# Mutating a nanobody against a bacterial VOC domain-containing protein

The target is a bacterial VOC domain-containing protein: MQIGHIELFVTDTAQARQFYEDVLGLEVTAVQGNGQFIWLKLADTEILLRPGLESPFISAYDQATAGLVLYTDNIDQTARTLARRGLKFQVNDGDDDCLTFTDPDGHWFQLVNPEDH

The starting nanobody, numbered sequentially along its chain: EVQLVESGGGLVQAGGSLRLSCVASGIIDGFGGAAWYRQPPGNERDWVATIIGKRILYADSVKGRFTVSRDNAKNTLYLQMNSLEPEDTATYYCWDDRYKIWGQGTLVTVSS

Predicted structure:
């Protein structure tokens, strides 16, 4: 078996779409349900934004119940591009050069160069 | 209550230098992910630099001219601006991500 796609439950699909399309630069591939269901693609991965309830605030990546790790070959260039588009990175405790952030609904991400493991 | 206050802005001739300060009050554990932004007159707020952990990121337009530093004992973030150009004219803001707050801004004007 394999992961087919990822579903992210969001309180405002239009706001979430702005973040994923305009800040993260993901391609919108389909819109369904009067704009409530937005399909996005990042390389070979499909992501569905769909209506959900407000989640409890989680203040750090290592306290989240799930995290999505985004791979890049050039962390500094990718981070500069995202910061220019309005992304604000959050501290992840410790000496790691981990760049973490959330979407508007508090879904956690980490930006990583996989060769730096 | 956590507050950020920027200072050190003013009028400077092109090629000159300024050092901006962002003083934090009410911070218990120091800055989180901290950043400098600027808003040119009549334009949107643009990212300038970020300091998070050991990593420091600069916008391409300021790299090599601007330096971010931090003094945790004084709860102060600095922006050293060298080789200033007229296009650096803006209101400069600091941001702290742990507390999700902006400062009030300090105006920098670079004359030709």
């Amino acid at each position: 078996m394999q992961i087919g796609h990822i579903e992210l439950f969001v309180t405002d699909t239009a706001q979430a779409r702005q973040f994923y399309e305009d800040v993260l630069g993901l391609e919108v591939t389909a819109v369904q349900g009067n704009g409530q269901f937005i399909w996005l693609k990042l390389a070979d991965t499909e992501i569905l934004l769909r209506p959900g309830l407000e989640s409890p605030f989680i203040s750090a990546y290592d306290q989240a119940t799930a995290g999505l790790v985004l791979y890049t070959d050039n962390i500094d260039q990718t981070a500069r591009t995202l910061a220019r588009r309005g992304l604000k990175f959050q501290v992840n405790d410790g000496d790691d050069d981990c760049l973490t952030f959330t979407d508007p609904d508090g879904h956690w991400f980490q930006l990583v160069n996989p060769e730096d493991h | 209550e956590v507050q950020l206050v920027e200072s050190g802005g003013g009028l400077v001739q092109a090629g000159g230098s300024l050092r901006l300060s962002c003083v934090a009050s009410g911070i218990i554990d120091g800055f989180g992910g901290a950043a400098w932004y600027r808003q040119p007159p009549g334009n949107e707020r643009d990212w300038v630099a970020t300091i998070i952990g050991k990593r420091i990121l600069y916008a391409d337009s300021v790299k090599g001219r601007f330096t971010v530093s931090r003094d945790n004992a004084k709860n102060t973030l600095y922006l050293q601006m060298n080789s200033l150009e007229p296009e650096d004219t803006a209101t400069y803001y600091c941001w702290d991500d742990r507390y999700k707050i902006w400062g009030q801004g300090t105006l920098v004007t670079v004359s030709s």

All structures and binding outcomes here are computed predictions, and none has been measured.

## The interface around the target's loops

Mutating glycine 32 to leucine in the binder gives predicted binding equivalent to the starting design, our reference. Gly32, in CDR1, only grazes the target's Val91. Leucine rests against that valine, but this hydrophobic contact brings no clear gain.

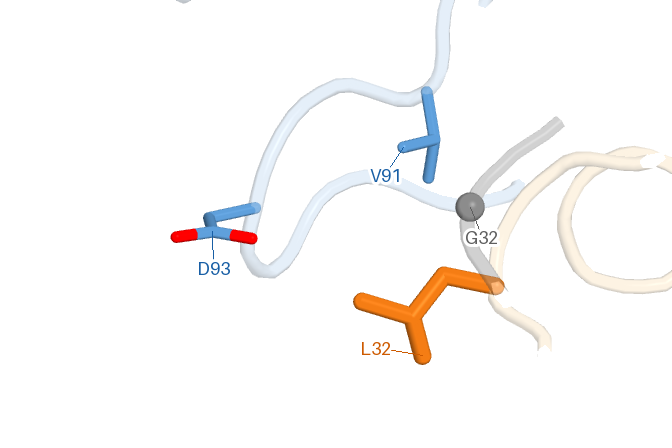
Glycine 32 to leucine near target Val91 and Asp93, with the old side chain gray, the new one orange and target residues blue. Only one of the repeated predictions is pictured each time, with dashes for its possible hydrogen bonds; the text follows the consensus of the predictions, so the two can differ.

With glycine 32 to isoleucine, the modelled interface becomes neither stronger nor weaker. This branched side chain also reaches target Val91, so simply covering the valine seems insufficient.

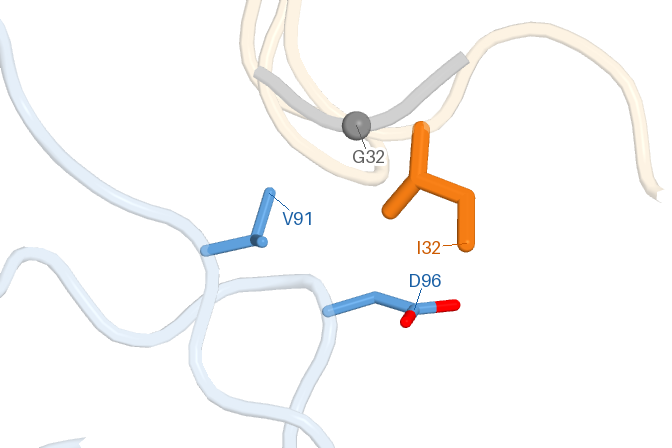
Glycine 32 to isoleucine near target Val91 and Asp96, with the old binder laid onto the new pose.

For the lysine 100 to arginine mutant, binding is expected to stay level with the reference. The CDR3 lysine skims target Phe57 and Gln90. Arginine keeps the charge and leans more fully on Phe57, to little effect.

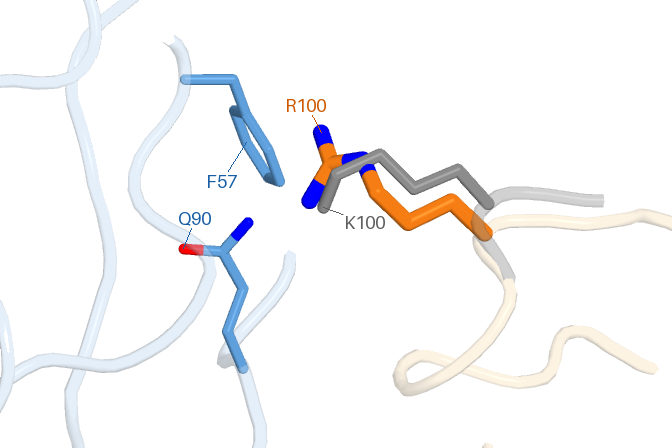
Lysine 100 to arginine beside target Phe57 and Gln90.

Changing arginine 55 to aspartate produces looser predicted binding. Arg55, in CDR2, forms a salt bridge with target Asp76 and lies against Leu99. The mutant cannot be placed reliably, plausibly because a short, acidic side chain cannot replace either interaction.

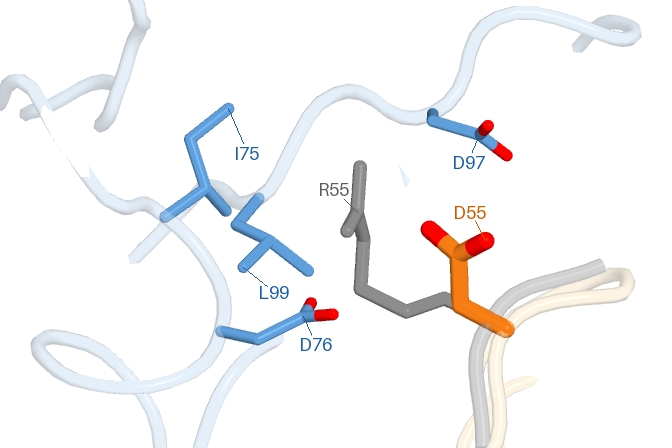
Arginine 55 to aspartate, laid onto the earlier design's pose, near target Ile75, Asp76, Asp97 and Leu99.

Under tryptophan 95 to glutamine, the computed interface weakens. This CDR3 tryptophan sits against target Lys88, and aromatic rings suit lysine's long hydrocarbon stem. The mutant's pose is uncertain, but losing that broad surface is a likely cause.

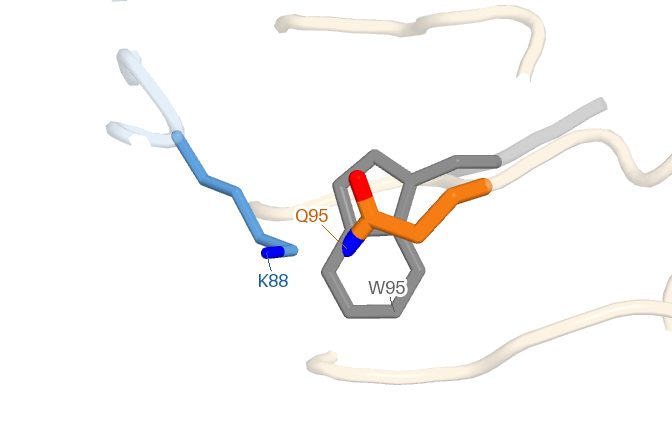
Tryptophan 95 to glutamine beside target Lys88.

With glycine 32 to tyrosine, binding is expected to decrease. No dependable pose emerges to replace the one in which glycine brushes target Val91. Since leucine and isoleucine fit, the rigid ring may be too bulky.

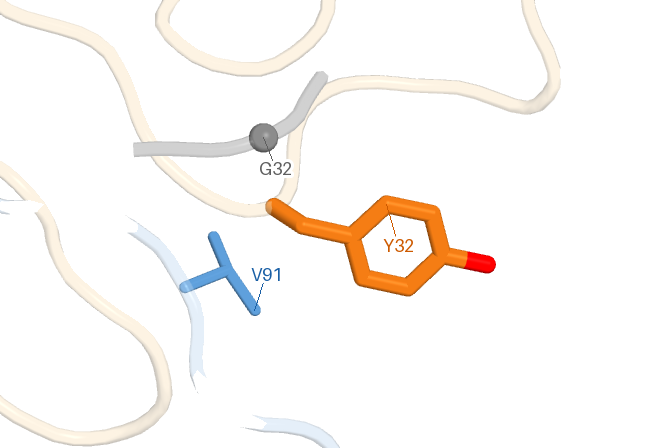
Glycine 32 to tyrosine, laid onto the earlier design's pose, near target Val91.

## The target's helix and the neighbouring loop

Mutating tyrosine 58 to aspartate produces tighter predicted binding, and this mutant becomes the reference. The CDR2 tyrosine hardly reaches target Arg80, whereas the backbone of Asp58 hydrogen-bonds to it. The binder's Asp97 also settles against target Lys88 and Phe89. Because the new bond uses the backbone, the gain may reflect better seating more than charge pairing.

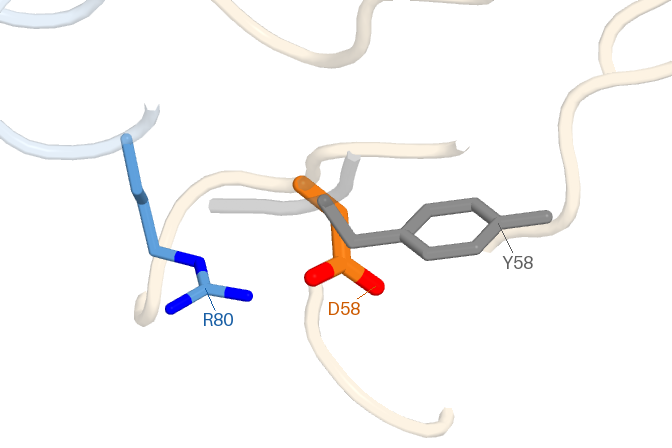
Tyrosine 58 to aspartate beside target Arg80.

Under leucine 57 to methionine, the modelled interface becomes weaker. Leu57, in CDR2, rests on Ala79 of the target's helix, while the mutant has no trustworthy placement. Both side chains are hydrophobic, so leucine's compact, branched shape probably matters.

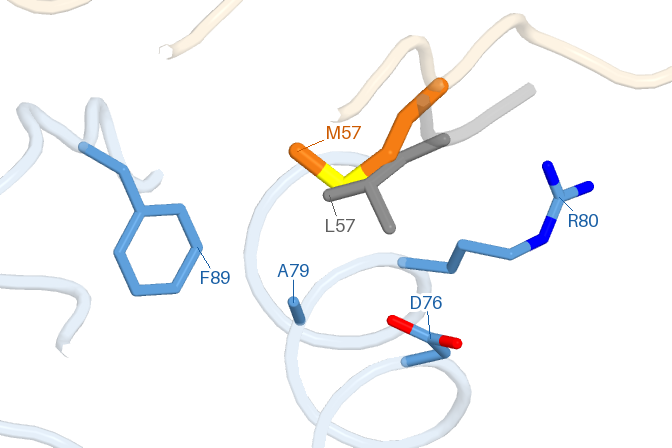
Leucine 57 to methionine near target Asp76, Ala79, Arg80 and Phe89.

For glycine 33 to glutamine, binding is expected to fall sharply. This CDR1 glycine just meets target Phe89, and the mutant's position is unresolved. There may be no room for glutamine, or the loop may need glycine's backbone flexibility.

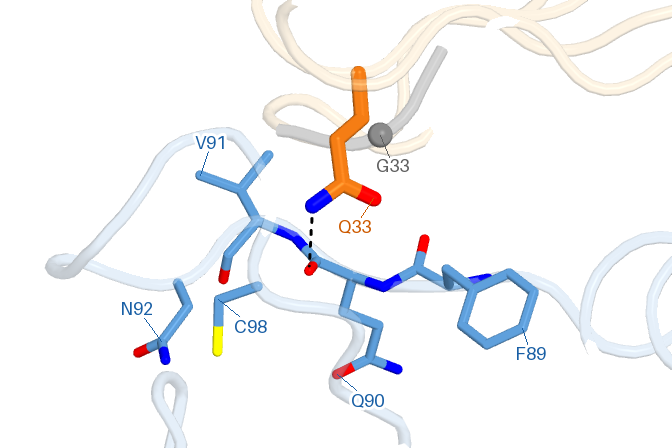
Glycine 33 to glutamine near target Phe89, Gln90, Val91, Asn92 and Cys98.

Changing aspartate 58 to glutamate produces equivalent predicted binding, so aspartate stays. The backbone hydrogen bond to target Arg80 fades to a marginal contact. The binder's Tyr37 also leaves target Lys88, and its Asp97 leaves Lys88 and Phe89. Evidently the contacts that arrived with Asp58 do not by themselves explain its advantage.

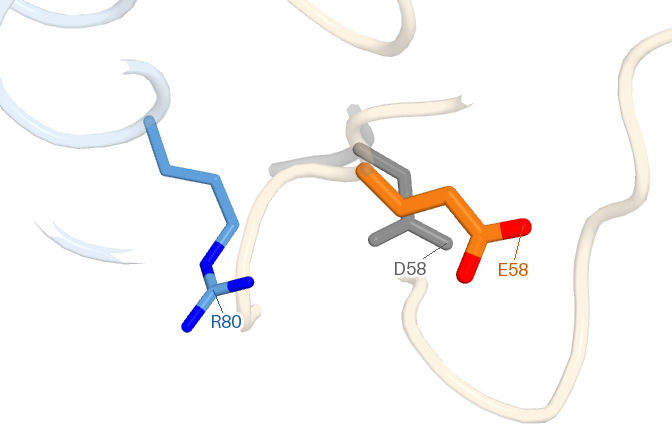
Aspartate 58 to glutamate beside target Arg80.

With tyrosine 99 to glutamate, the predicted interface weakens. Neither side chain at this CDR3 position touches the target consistently. However, the binder's Ile52 loses target Gln90 and Leu99, and its Asp97 loses Lys88. The effect looks indirect, perhaps through the shape of CDR3 or added negative charge near an acidic target loop.

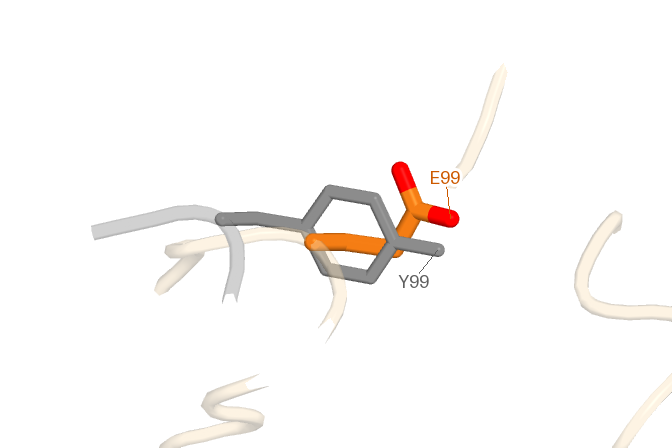
Tyrosine 99 to glutamate, with no target residue close enough to draw.

For arginine 55 to leucine, binding is expected to drop far below the reference. Arg55 now forms salt bridges with the target's Asp76 and Asp97, hydrogen-bonds to the backbone of Asp96, and touches Ile75 and Leu99. The mutant yields no convincing pose, probably because leucine can supply none of those polar interactions.

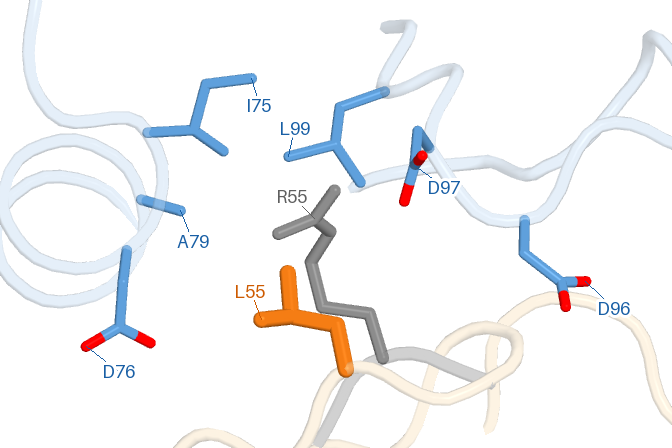
Arginine 55 to leucine near target Ile75, Asp76, Asp96, Asp97 and Leu99.

## The target's loop from Lys88 to Leu99

Mutating the binder's aspartate 97 to leucine produces much tighter predicted binding, making this the new reference. The CDR3 aspartate lies against target Lys88 and Phe89, while leucine covers Phe89 and Val91. Burying a hydrocarbon there is probably much cheaper than stripping water from a carboxylate.

CDR2 adjusts too. The binder's Ile52 trades target Gln90 and Leu99 for the target's Asp97, the backbone of binder Lys54 hydrogen-bonds to that same aspartate, and binder Leu57 contacts target Asp76.

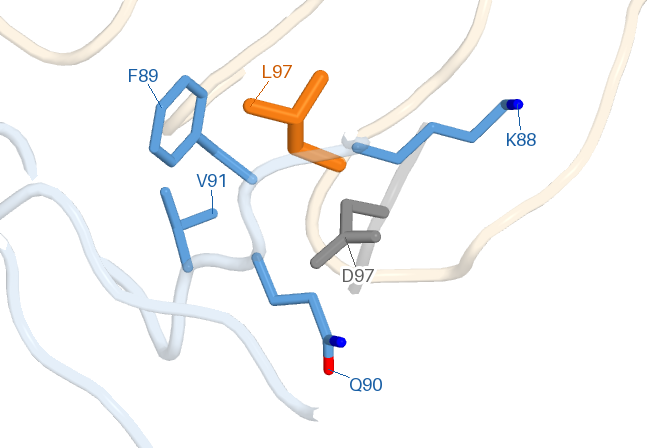
Binder aspartate 97 to leucine near target Lys88, Phe89, Gln90 and Val91.

Under glycine 32 to lysine, the computed interface becomes stronger, and the mutation joins the reference. Glycine only skirts target Val91 and Gly94, but lysine lies along Asp93 and forms a salt bridge with Asp95. The binder's Arg55 also gains a hydrogen bond to the backbone of target Asp97 and releases Ile75. A flexible, positive side chain seems to suit this acidic stretch, although the hydrophobic alternatives were tested on an earlier reference.

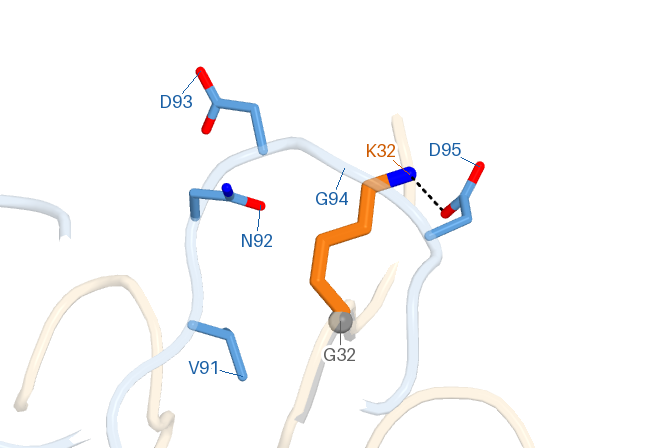
Glycine 32 to lysine near target Val91, Asn92, Asp93, Gly94 and Asp95.

## CDR2 and CDR3 at the helix and loop

With aspartate 58 to glutamine, binding is expected to stay level. Asp58 is by now only in fleeting contact with target Arg80, as is glutamine. The binder's Asp60 picks up a salt bridge to Arg80, without a net benefit.

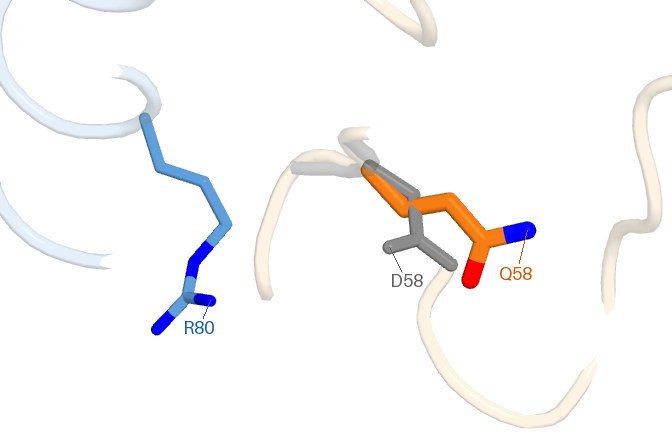
Aspartate 58 to glutamine beside target Arg80.

Changing aspartate 58 to glutamate in this reference again produces equivalent predicted binding. Both acids merely graze target Arg80. With glutamine also tolerated, the earlier gain may owe more to removing tyrosine than to adding a charge.

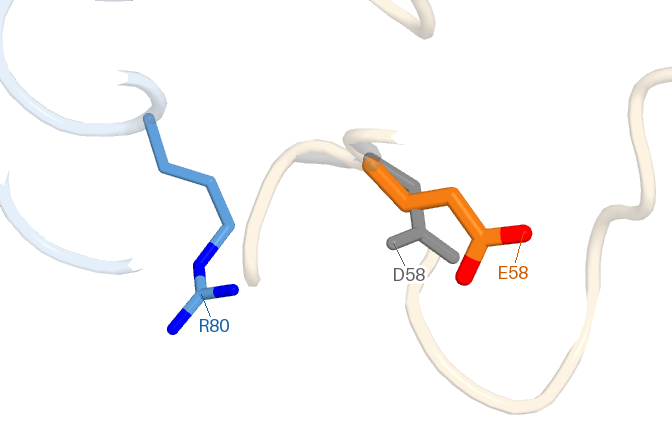
Aspartate 58 to glutamate beside target Arg80.

Under isoleucine 56 to leucine, the modelled interface is neither stronger nor weaker. Neither residue at this CDR2 position keeps in contact with the target, so the conservative swap has little to disturb.

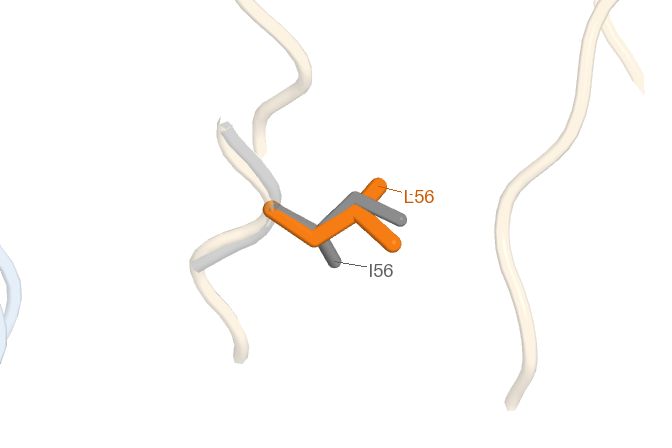
Isoleucine 56 to leucine, with no target residue close enough to draw.

When arginine 55 to leucine is applied to this reference, binding is expected to decrease greatly. Leucine keeps the contact with target Leu99 but loses the salt bridge to Asp76 and the hydrogen bond to the backbone of target Asp97. The binder's Ile52 shifts from target Val91 and Asp97 to Leu99.

New hydrogen bonds from binder Lys32 and Lys100 to the backbones of target Asp93 and Ser59 do not compensate. Neither does easing the like-charge approach between binder Lys63 and target Arg80. Arginine's charged tip appears to be what counts.

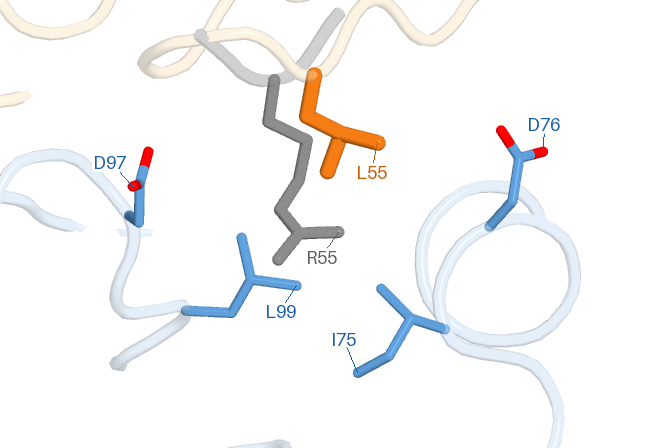
Arginine 55 to leucine near target Ile75, Asp76, Asp97 and Leu99.

Mutating the binder's leucine 97 to glutamine produces far looser predicted binding. Leucine covers target Phe89 and Val91 and shares a backbone-to-backbone hydrogen bond with Val91. Glutamine keeps only its packing against Val91. The binder's Lys32 also loses target Asp93 and Asp95, and Ile52 loses target Asp97. Since aspartate and glutamine both trail leucine, this site seems to need hydrophobicity, beyond just the absence of charge.

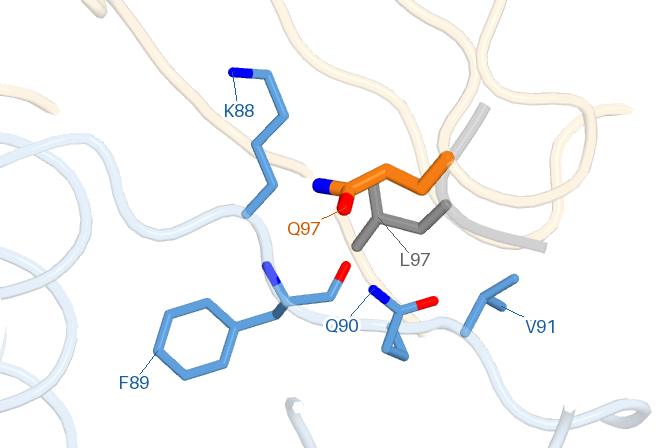
Leucine 97 to glutamine near target Lys88, Phe89, Gln90 and Val91.

## The resulting interface

The best design carries tyrosine 58 to aspartate, aspartate 97 to leucine and glycine 32 to lysine. It has a confidently modelled interface and is predicted to bind far better than the start.

Its sequence is: EVQLVESGGGLVQAGGSLRLSCVASGIIDGFKGAAWYRQPPGNERDWVATIIGKRILDADSVKGRFTVSRDNAKNTLYLQMNSLEPEDTATYYCWDLRYKIWGQGTLVTVSS

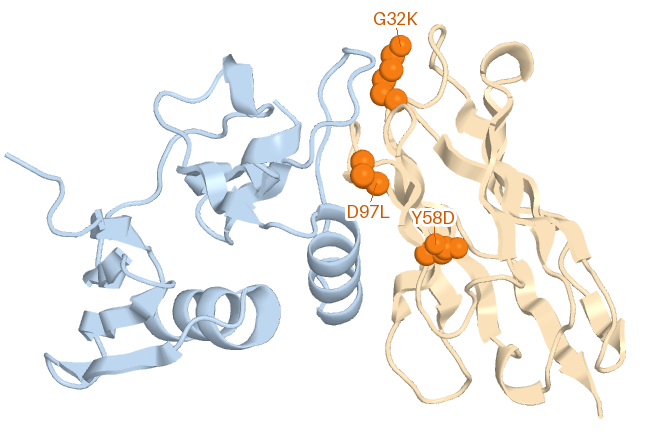
The final complex, with the target pale blue, the binder pale orange and side chains that differ from the start as orange spheres.

The predictions favor a hydrophobic contact flanked by positive charges. Leucine at binder position 97 covers target Phe89 and Val91, Arg55 pairs with target Asp76, and Lys32 reaches target Asp93 and Asp95. They also favor keeping the binder's aromatic Trp95 against target Lys88 and its branched Leu57 against Ala79. Position 58 accepts aspartate, glutamate or glutamine.

The binder's Tyr37, Trp47, Ile52, Arg98 and Trp102 also contact the target, but no mutant tests their importance.

The changes to avoid, by these predictions, are polar residues at binder position 97, losing the charge of Arg55 or the ring of Trp95, and putting glutamine in place of Gly33. Tyrosine at 32, methionine at 57 and glutamate at 99 are disfavored too, the last even without steady contact with the target.